The target is a VRR-NUC domain-containing protein: MPPRLTDHERRLRTITEAAWQSKVQQLLTVYGWRWFHAPNNRPGRGGYVQNIKAGYPDITAVRGNRTIYAELKTETGKTTEDQDAWLEDLANAGHETYVWRPRDIDDVIAILSSQWKPAKAA

The starting design is a 63-residue minibinder: RSWEGYLALLLATNPAVAAFVRDFPEIMRAGRATPEKKRAFNNLLRDRVEEFRIRVEERERRQ

A model of the two together, with the target as the first chain:
Amino acid sequence: MPPRLTDHERRLRTITEAAWQSKVQQLLTVYGWRWFHAPNNRPGRGGYVQNIKAGYPDITAVRGNRTIYAELKTETGKTTEDQDAWLEDLANAGHETYVWRPRDIDDVIAILSSQWKPAKAA
Amino acid sequence: RSWEGYLALLLATNPAVAAFVRDFPEIMRAGRATPEKKRAFNNLLRDRVEEFRIRVEERERRQ
């Protein structure tokens, strides 16, 4: 028998990628990150995306000396091989890389707030 | 249990949410206070409290 979902788990699974993206962008805004979301340029069957490499991360964000690349997924969504390869190469180049799902929101908050320094921090 | 009660319990048990609440007044003072920041903070906190309430009530129902 499959395990039962809690009400919490069921609610997480209802969160669309667009809604999750909006929450992450709100967090980026709150914590003063300059961010960019790669265009949602998904080809139809048989089409090309000529300006976006396959698997390029959804989010690029910078603040101070930190640069973050993050892939955003729904609760049950999986990364592709191309997405994994991009994140691995970026991590090897020394950048922070993440895959974030709605269940990760506390981690996202901790990561985005880490080393946050107002102009007059002591 | 009230909304405020759930918020208080969430802050006491979740360091990430506690930090989020602690940092926001300083963020508003140190930079530009915009309606977007206030709205983002409120939306994010409301969602976290509601998710926490559901988890607490589910746990209490199951004992």

The site is mostly helical. Its middle is a hydrophobic patch made of the target's L27, V30, Y31, I105 and I109, bordered by K23, Q26, T29 and D106. The target's D7, H8 and R11 form a polar edge, and a loop carries its W116 and P118. The binder meets this surface mainly with its second and third helices.

All structures and outcomes here come from a prediction model, so real binding may differ. Each step alters the running best, which is at first the starting design, and is compared with it.

## Step 1: A19M+E51K

The binder's A19, in helix 2, only grazes the target's Y31, while E51, in helix 3, rests against the target's H8. What is modeled here is A19M+E51K, and it appears to impair binding.

The model no longer places the binder with confidence, so there are no new contacts to read. A lysine near the target's R11 and K23 could be repelled, but the methionine may also be responsible. Neither change is kept.

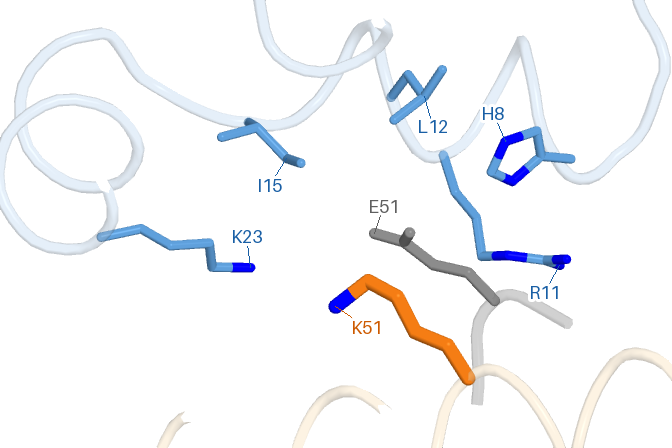
E51K beside the target's H8, R11 and K23, with the old side chain in gray, the new one in orange and target residues in blue. Only one of the repeated predictions is pictured each time, with dashes for its possible hydrogen bonds; the discussion ignores those that don't recur across predictions.

## Step 2: F24I

The binder's F24, in helix 2, lies against the target's V30. Introduced into this binder, F24I is predicted to be neutral for binding.

The isoleucine touches both V30 and Y31. Elsewhere, the binder's E51 gains a salt bridge to the target's R11, and its R48 loses touch with the target's I105. An aromatic ring seems unnecessary at position 24, but the starting design remains the running best.

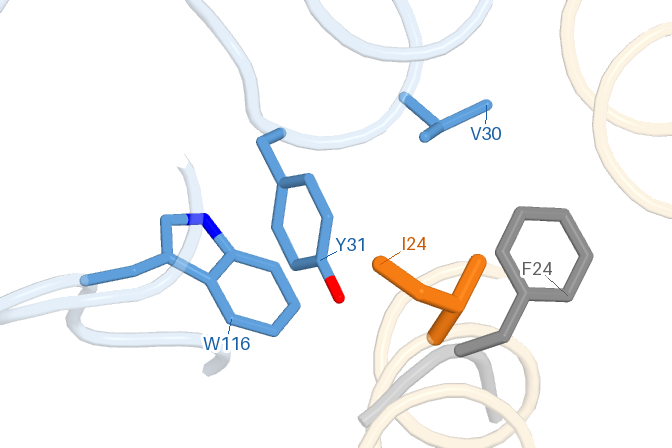
F24I near the target's V30, Y31 and W116.

## Step 3: I27L+I54L

The binder's I27, in helix 2, sits against the target's V30, Y31 and W116, and I54, in helix 3, meets the target's D7 and R11. I27L+I54L appears beneficial to predicted binding.

The leucine at 27 keeps the same partners, the one at 54 retains only R11, and the binder's E51 forms a salt bridge with R11. That bridge also appeared in step 2 without a gain, so it is a weak explanation. Leucine suits helices better than β-branched isoleucine does, which may help at either position. Both changes enter the running best.

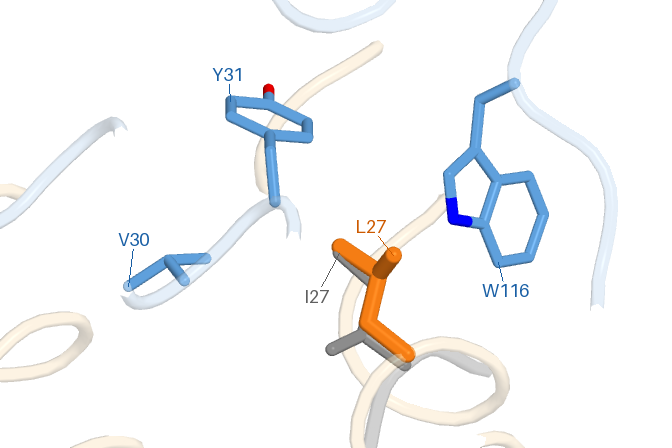
I27L among the target's V30, Y31 and W116.

## Step 4: R48F

The binder's R48, in helix 3, leans on the target's I105 and forms a salt bridge with its D106. With R48F, predicted binding goes up sharply.

The phenylalanine packs against the target's I105 and I109. The D106 bridge is gone, as is one between the binder's D47 and the target's K23. A ring probably covers the two isoleucines better than a flexible, charged arginine can. Exposed salt bridges compete with water and often contribute little, so trading them for buried nonpolar surface can pay. R48F is carried forward.

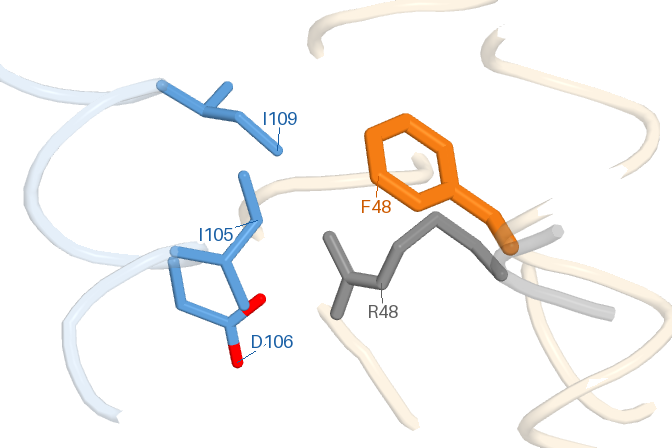
R48F beside the target's I105, D106 and I109.

## Step 5: R1M+P25A

Neither the binder's N-terminal R1 nor its P25, in helix 2, has a lasting contact with the target. The pair R1M+P25A is modeled as enhancing binding.

The new residues make no steady contact either, but the interface shifts. The binder's D23 now hydrogen-bonds to the target's Y31 and lies against Y31 and W116. Meanwhile, the binder's F24 eases off the target's V30, and its L27 leaves Y31. Proline lacks the backbone NH that a helix uses for hydrogen bonding, so alanine may let helix 2 settle differently, although R1M could also contribute. Both changes join the running best.

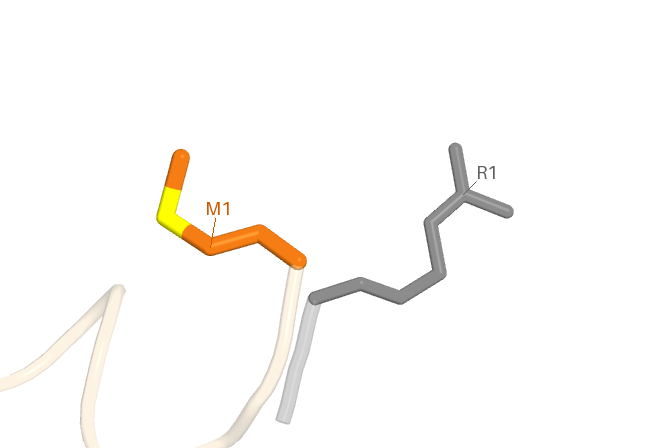
R1M, with no target residue close enough to be drawn.

## Step 6: V17I+E58N

The binder's V17, in helix 2, brushes the target's D106 and I109. E58, in helix 3, forms a salt bridge with the target's R11 but also lies against the like-charged D7. Introduced together, V17I+E58N is expected to be neutral for binding.

The isoleucine remains at the fringe. The asparagine still touches D7 but gives up both the attraction and the repulsion, which may cancel. Neither change is kept.

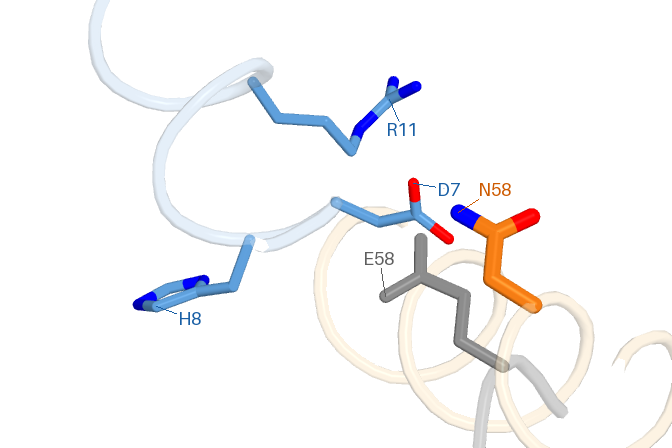
E58N near the target's D7, H8 and R11.

## Step 7: K37F+F41M

In helix 3, the binder's K37 rests on the target's T29, and F41 only skims the target's V30. In the model, K37F+F41M appears strongly detrimental to binding.

The new phenylalanine lies on V30 instead of T29, and the methionine still makes little contact. The binder's F20 loses V30, while its L44 gains V30 and loses the target's K23. A bulky ring at 37 may disturb the central packing, or F41 may be needed to brace the binder's own helices. This step cannot separate the two, and both changes are dropped.

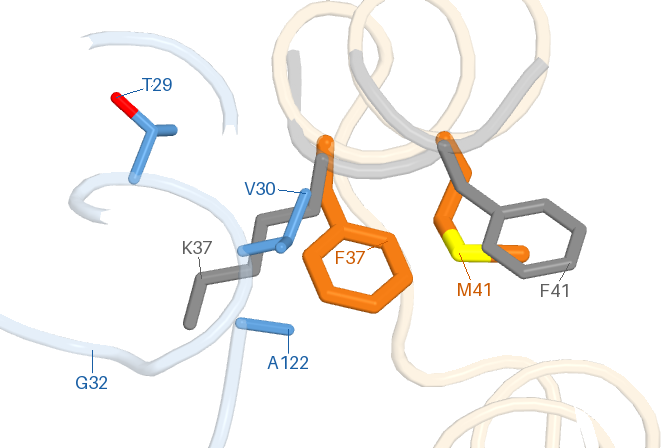
K37F+F41M near the target's T29, V30 and G32.

## Step 8: A16Y

The binder's A16, early in helix 2, sits against the target's D106 and I109. With A16Y, predicted binding stays put.

The tyrosine keeps both partners and also reaches the target's A110. There seems to be room for a ring, perhaps because much of it stays in solvent. The running best keeps alanine.

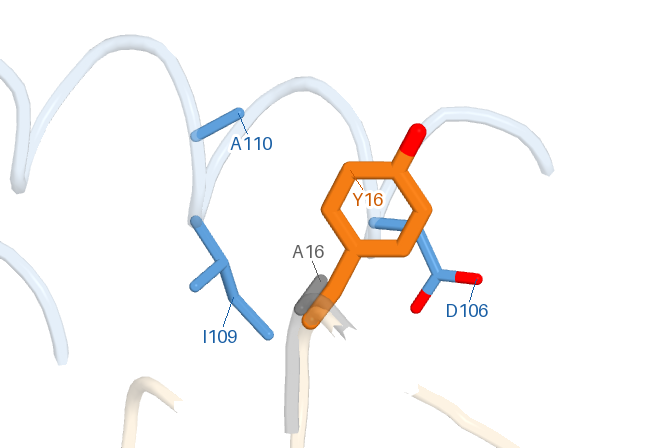
A16Y beside the target's D106, I109 and A110.

## Step 9: R32M+N43D

The binder's R32, in a loop, brushes the target's P118 and A119, and N43, in helix 3, hydrogen-bonds to the target's Q26. Modeling R32M+N43D leaves binding essentially unaffected.

The methionine only grazes A119, and the aspartate preserves the bond to Q26, plausibly because it too can accept a hydrogen bond from glutamine. Neither is adopted.

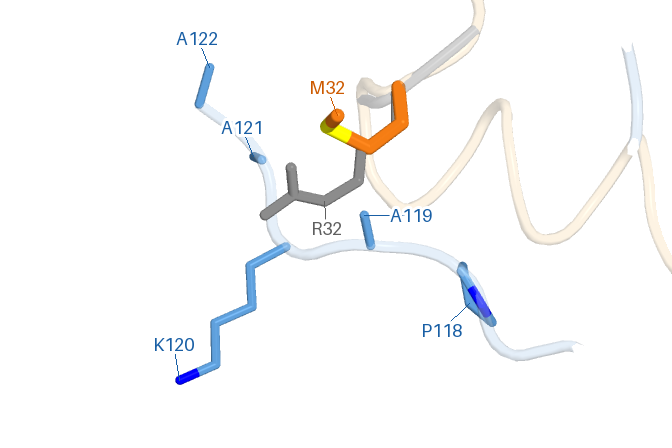
R32M near the target's loop from P118 to A122.

## Step 10: A19H+A30V

In helix 2, the binder's A19 lightly touches the target's Y31, and A30 has no lasting target contact. Introduced here, A19H+A30V is a neutral change for predicted binding.

The histidine skims the target's Y31 and S113, and the valine meets its K120. The binder's R32 also hydrogen-bonds to the backbone of the target's A119. Contacts with this possibly mobile tail may be worth little, and the running best stands.

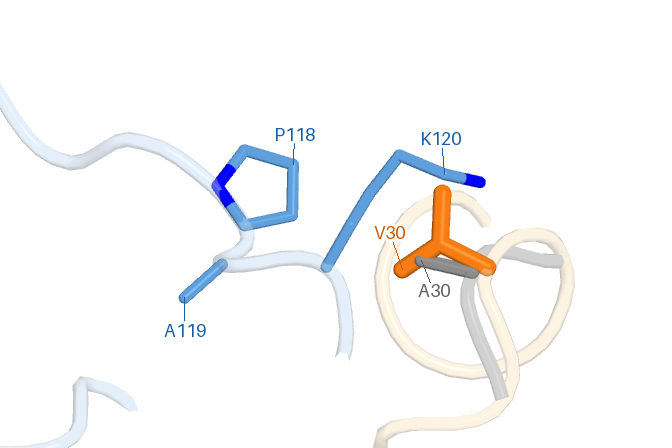
A30V near the target's P118, A119 and K120.

## Step 11: R46K+L54E

In helix 3, the binder's R46 makes no steady contact, and L54 lies along the target's R11. R46K+L54E appears inconsequential for computed binding.

The lysine stays clear of the target, and the glutamate rests on R11 without forming a salt bridge. The binder's E51 leaves the target's H8 and R11 to pair with its K23, while the binder's R55 hydrogen-bonds to H8. This polar edge seems to allow several comparable arrangements. The pair is not kept.

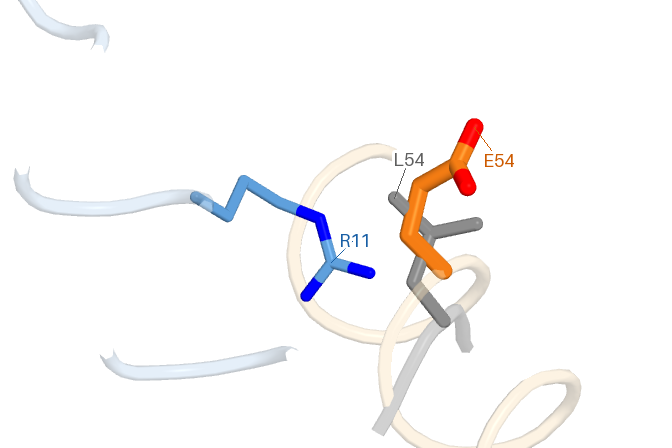
L54E beside the target's R11.

## Step 12: F24W+E58N

The binder's F24 now only brushes the target's V30, while E58 still sits by the target's D7 and pairs with its R11. With F24W+E58N, expected binding holds level.

The tryptophan hardly touches V30, so its extra bulk seems to go unused. The asparagine again retains only D7, and the binder's K37 gains a hydrogen bond to the backbone of the target's T29. The running best is unchanged.

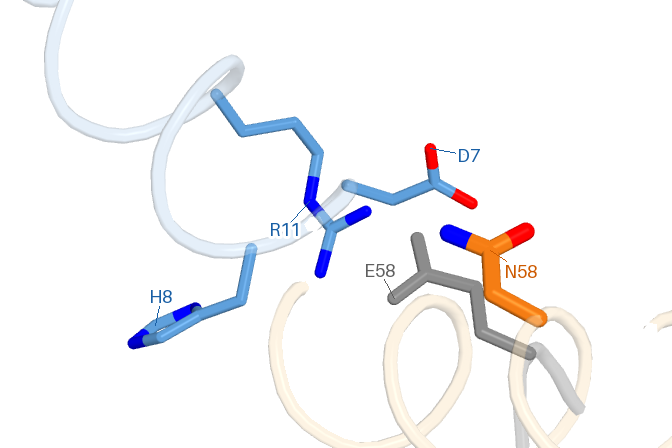
E58N next to the target's D7, H8 and R11.

## Step 13: L27M

The binder's L27 now nestles against the target's W116 and P118. What is modeled this time is L27M, and it appears to leave binding unaffected.

The methionine keeps W116 and exchanges P118 for the target's V30. One medium-sized hydrophobic side chain probably serves as well as the other, and leucine stays.

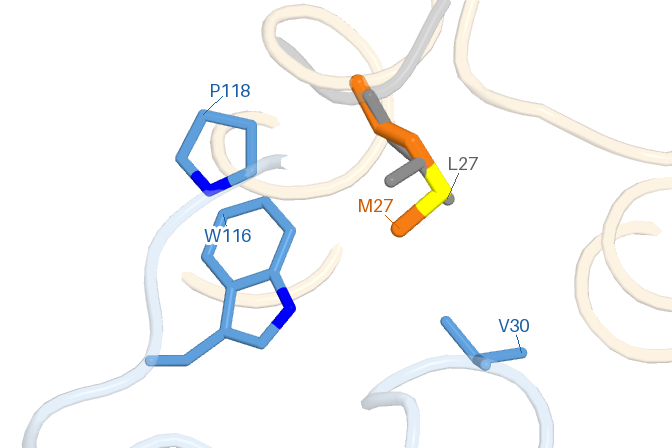
L27M among the target's V30, W116 and P118.

## Step 14: E26K

The binder's E26, in helix 2, makes glancing contact with the target's W116 and P118. Introduced alone, E26K is predicted to be neutral for binding.

The lysine lies more closely against both, likely through its hydrocarbon stem. Neither partner is charged, which may explain why reversing the charge matters so little. The change is not adopted.

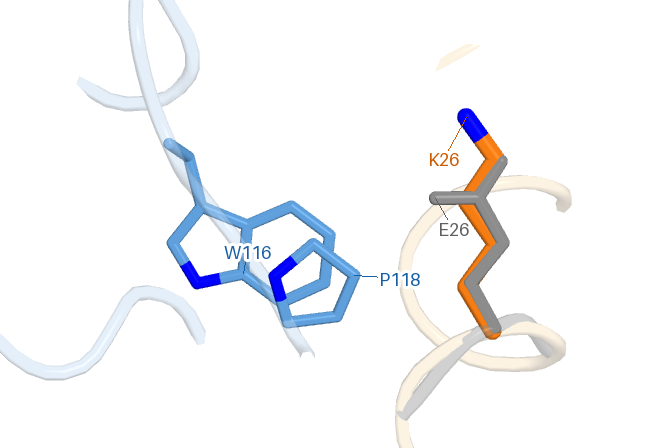
E26K beside the target's W116 and P118.

## Step 15: A16H+R55Y

The binder's A16 contacts the target's D106 and I109, and R55, in helix 3, leans on the target's H8. A16H+R55Y appears to make little difference to modeled binding.

The histidine keeps alanine's partners, while the tyrosine leaves H8 and only grazes the target's R11. The binder's E51 stops packing against H8, and its N43 settles against the target's Q26. Close packing on H8 therefore looks dispensable. Neither change is kept.

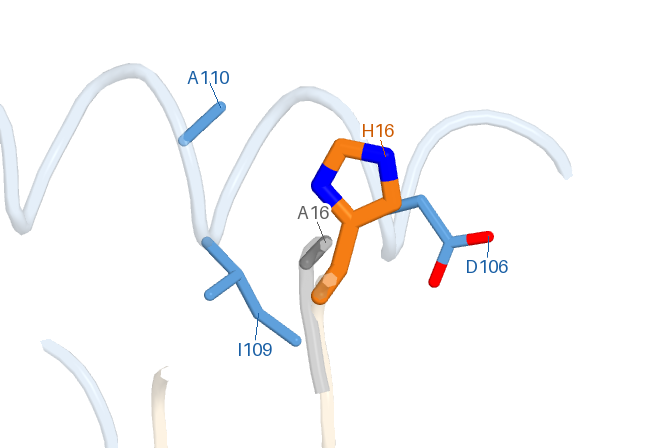
A16H near the target's D106, I109 and A110.

## Step 16: A19L+R61H

The binder's A19 skims the target's Y31, and R61, late in helix 3, forms a salt bridge with the target's D7. With A19L+R61H, predicted binding stays about where it is.

The leucine brushes the target's Y31 and S113, and the histidine makes no lasting contact. The lost bridge is probably too exposed to count for much. Position 19 has now tolerated two larger residues, which casts suspicion on E51K in step 1, though that step used a different background. The running best stands.

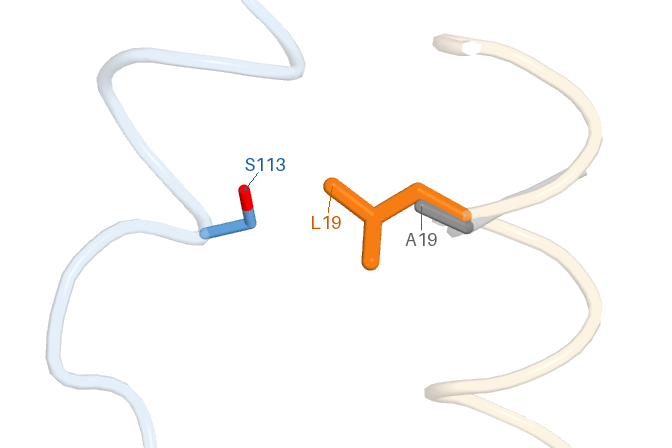
A19L near the target's S113.

## Step 17: L54K

The binder's L54 rests on the target's R11. L54K is modeled as leaving binding much the same.

The lysine still lies along R11 despite their like charges. Leucine, glutamate and lysine all fare similarly, suggesting that the hydrocarbon part of the side chain makes this contact while any charge reaches water. Leucine stays.

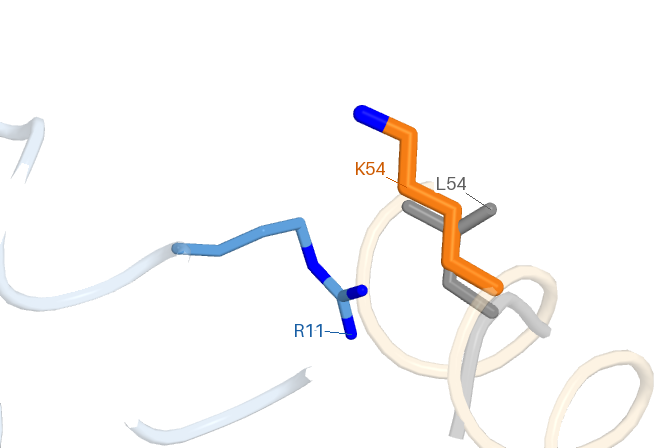
L54K beside the target's R11.

## The design and the target's preferences

The overall best comes from step 5 and carries R1M+P25A+I27L+R48F+I54L. It is predicted to bind far better than the start, with a confidently modeled interface.

Its sequence is: MSWEGYLALLLATNPAVAAFVRDFAELMRAGRATPEKKRAFNNLLRDFVEEFRLRVEERERRQ

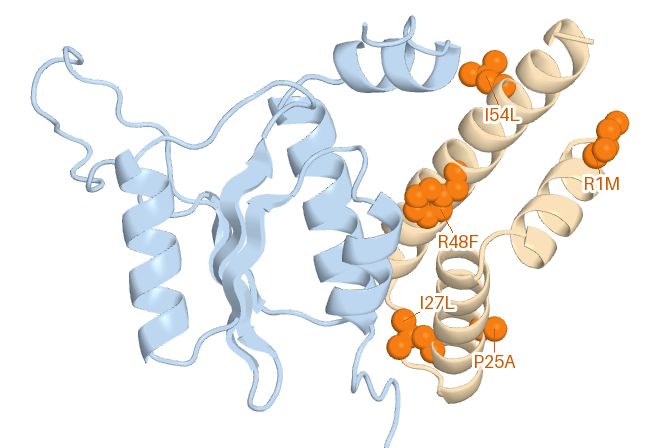
The whole final complex, with the target in pale blue, the binder in pale orange and the side chains that differ from the start as orange spheres.

The predictions favor, above all, hydrophobic cover for the target's central patch. The clearest case is phenylalanine at binder position 48, over the target's I105 and I109. The binder's F20 covers the target's L27, V30 and Y31, and its L44 covers K23, Q26 and L27, though neither position was varied. Binder position 27 takes leucine or methionine against the target's W116.

Around this core, the model places hydrogen bonds from the binder's N14, D23 and N43 to the target's D106, Y31 and Q26, respectively. The bond to Y31 appears when helix 2 loses its proline, alongside R1M. Binder positions 16, 26, 54 and 58 tolerate varied side chains, and extra bulk or altered charge at this rim brings no predicted gain.

The predictions disfavor K37F+F41M near the target's T29 and V30, and also A19M+E51K. Neither pair was separated, so the cautious choice is to keep the binder's K37 and F41 and to avoid a positive charge at position 51.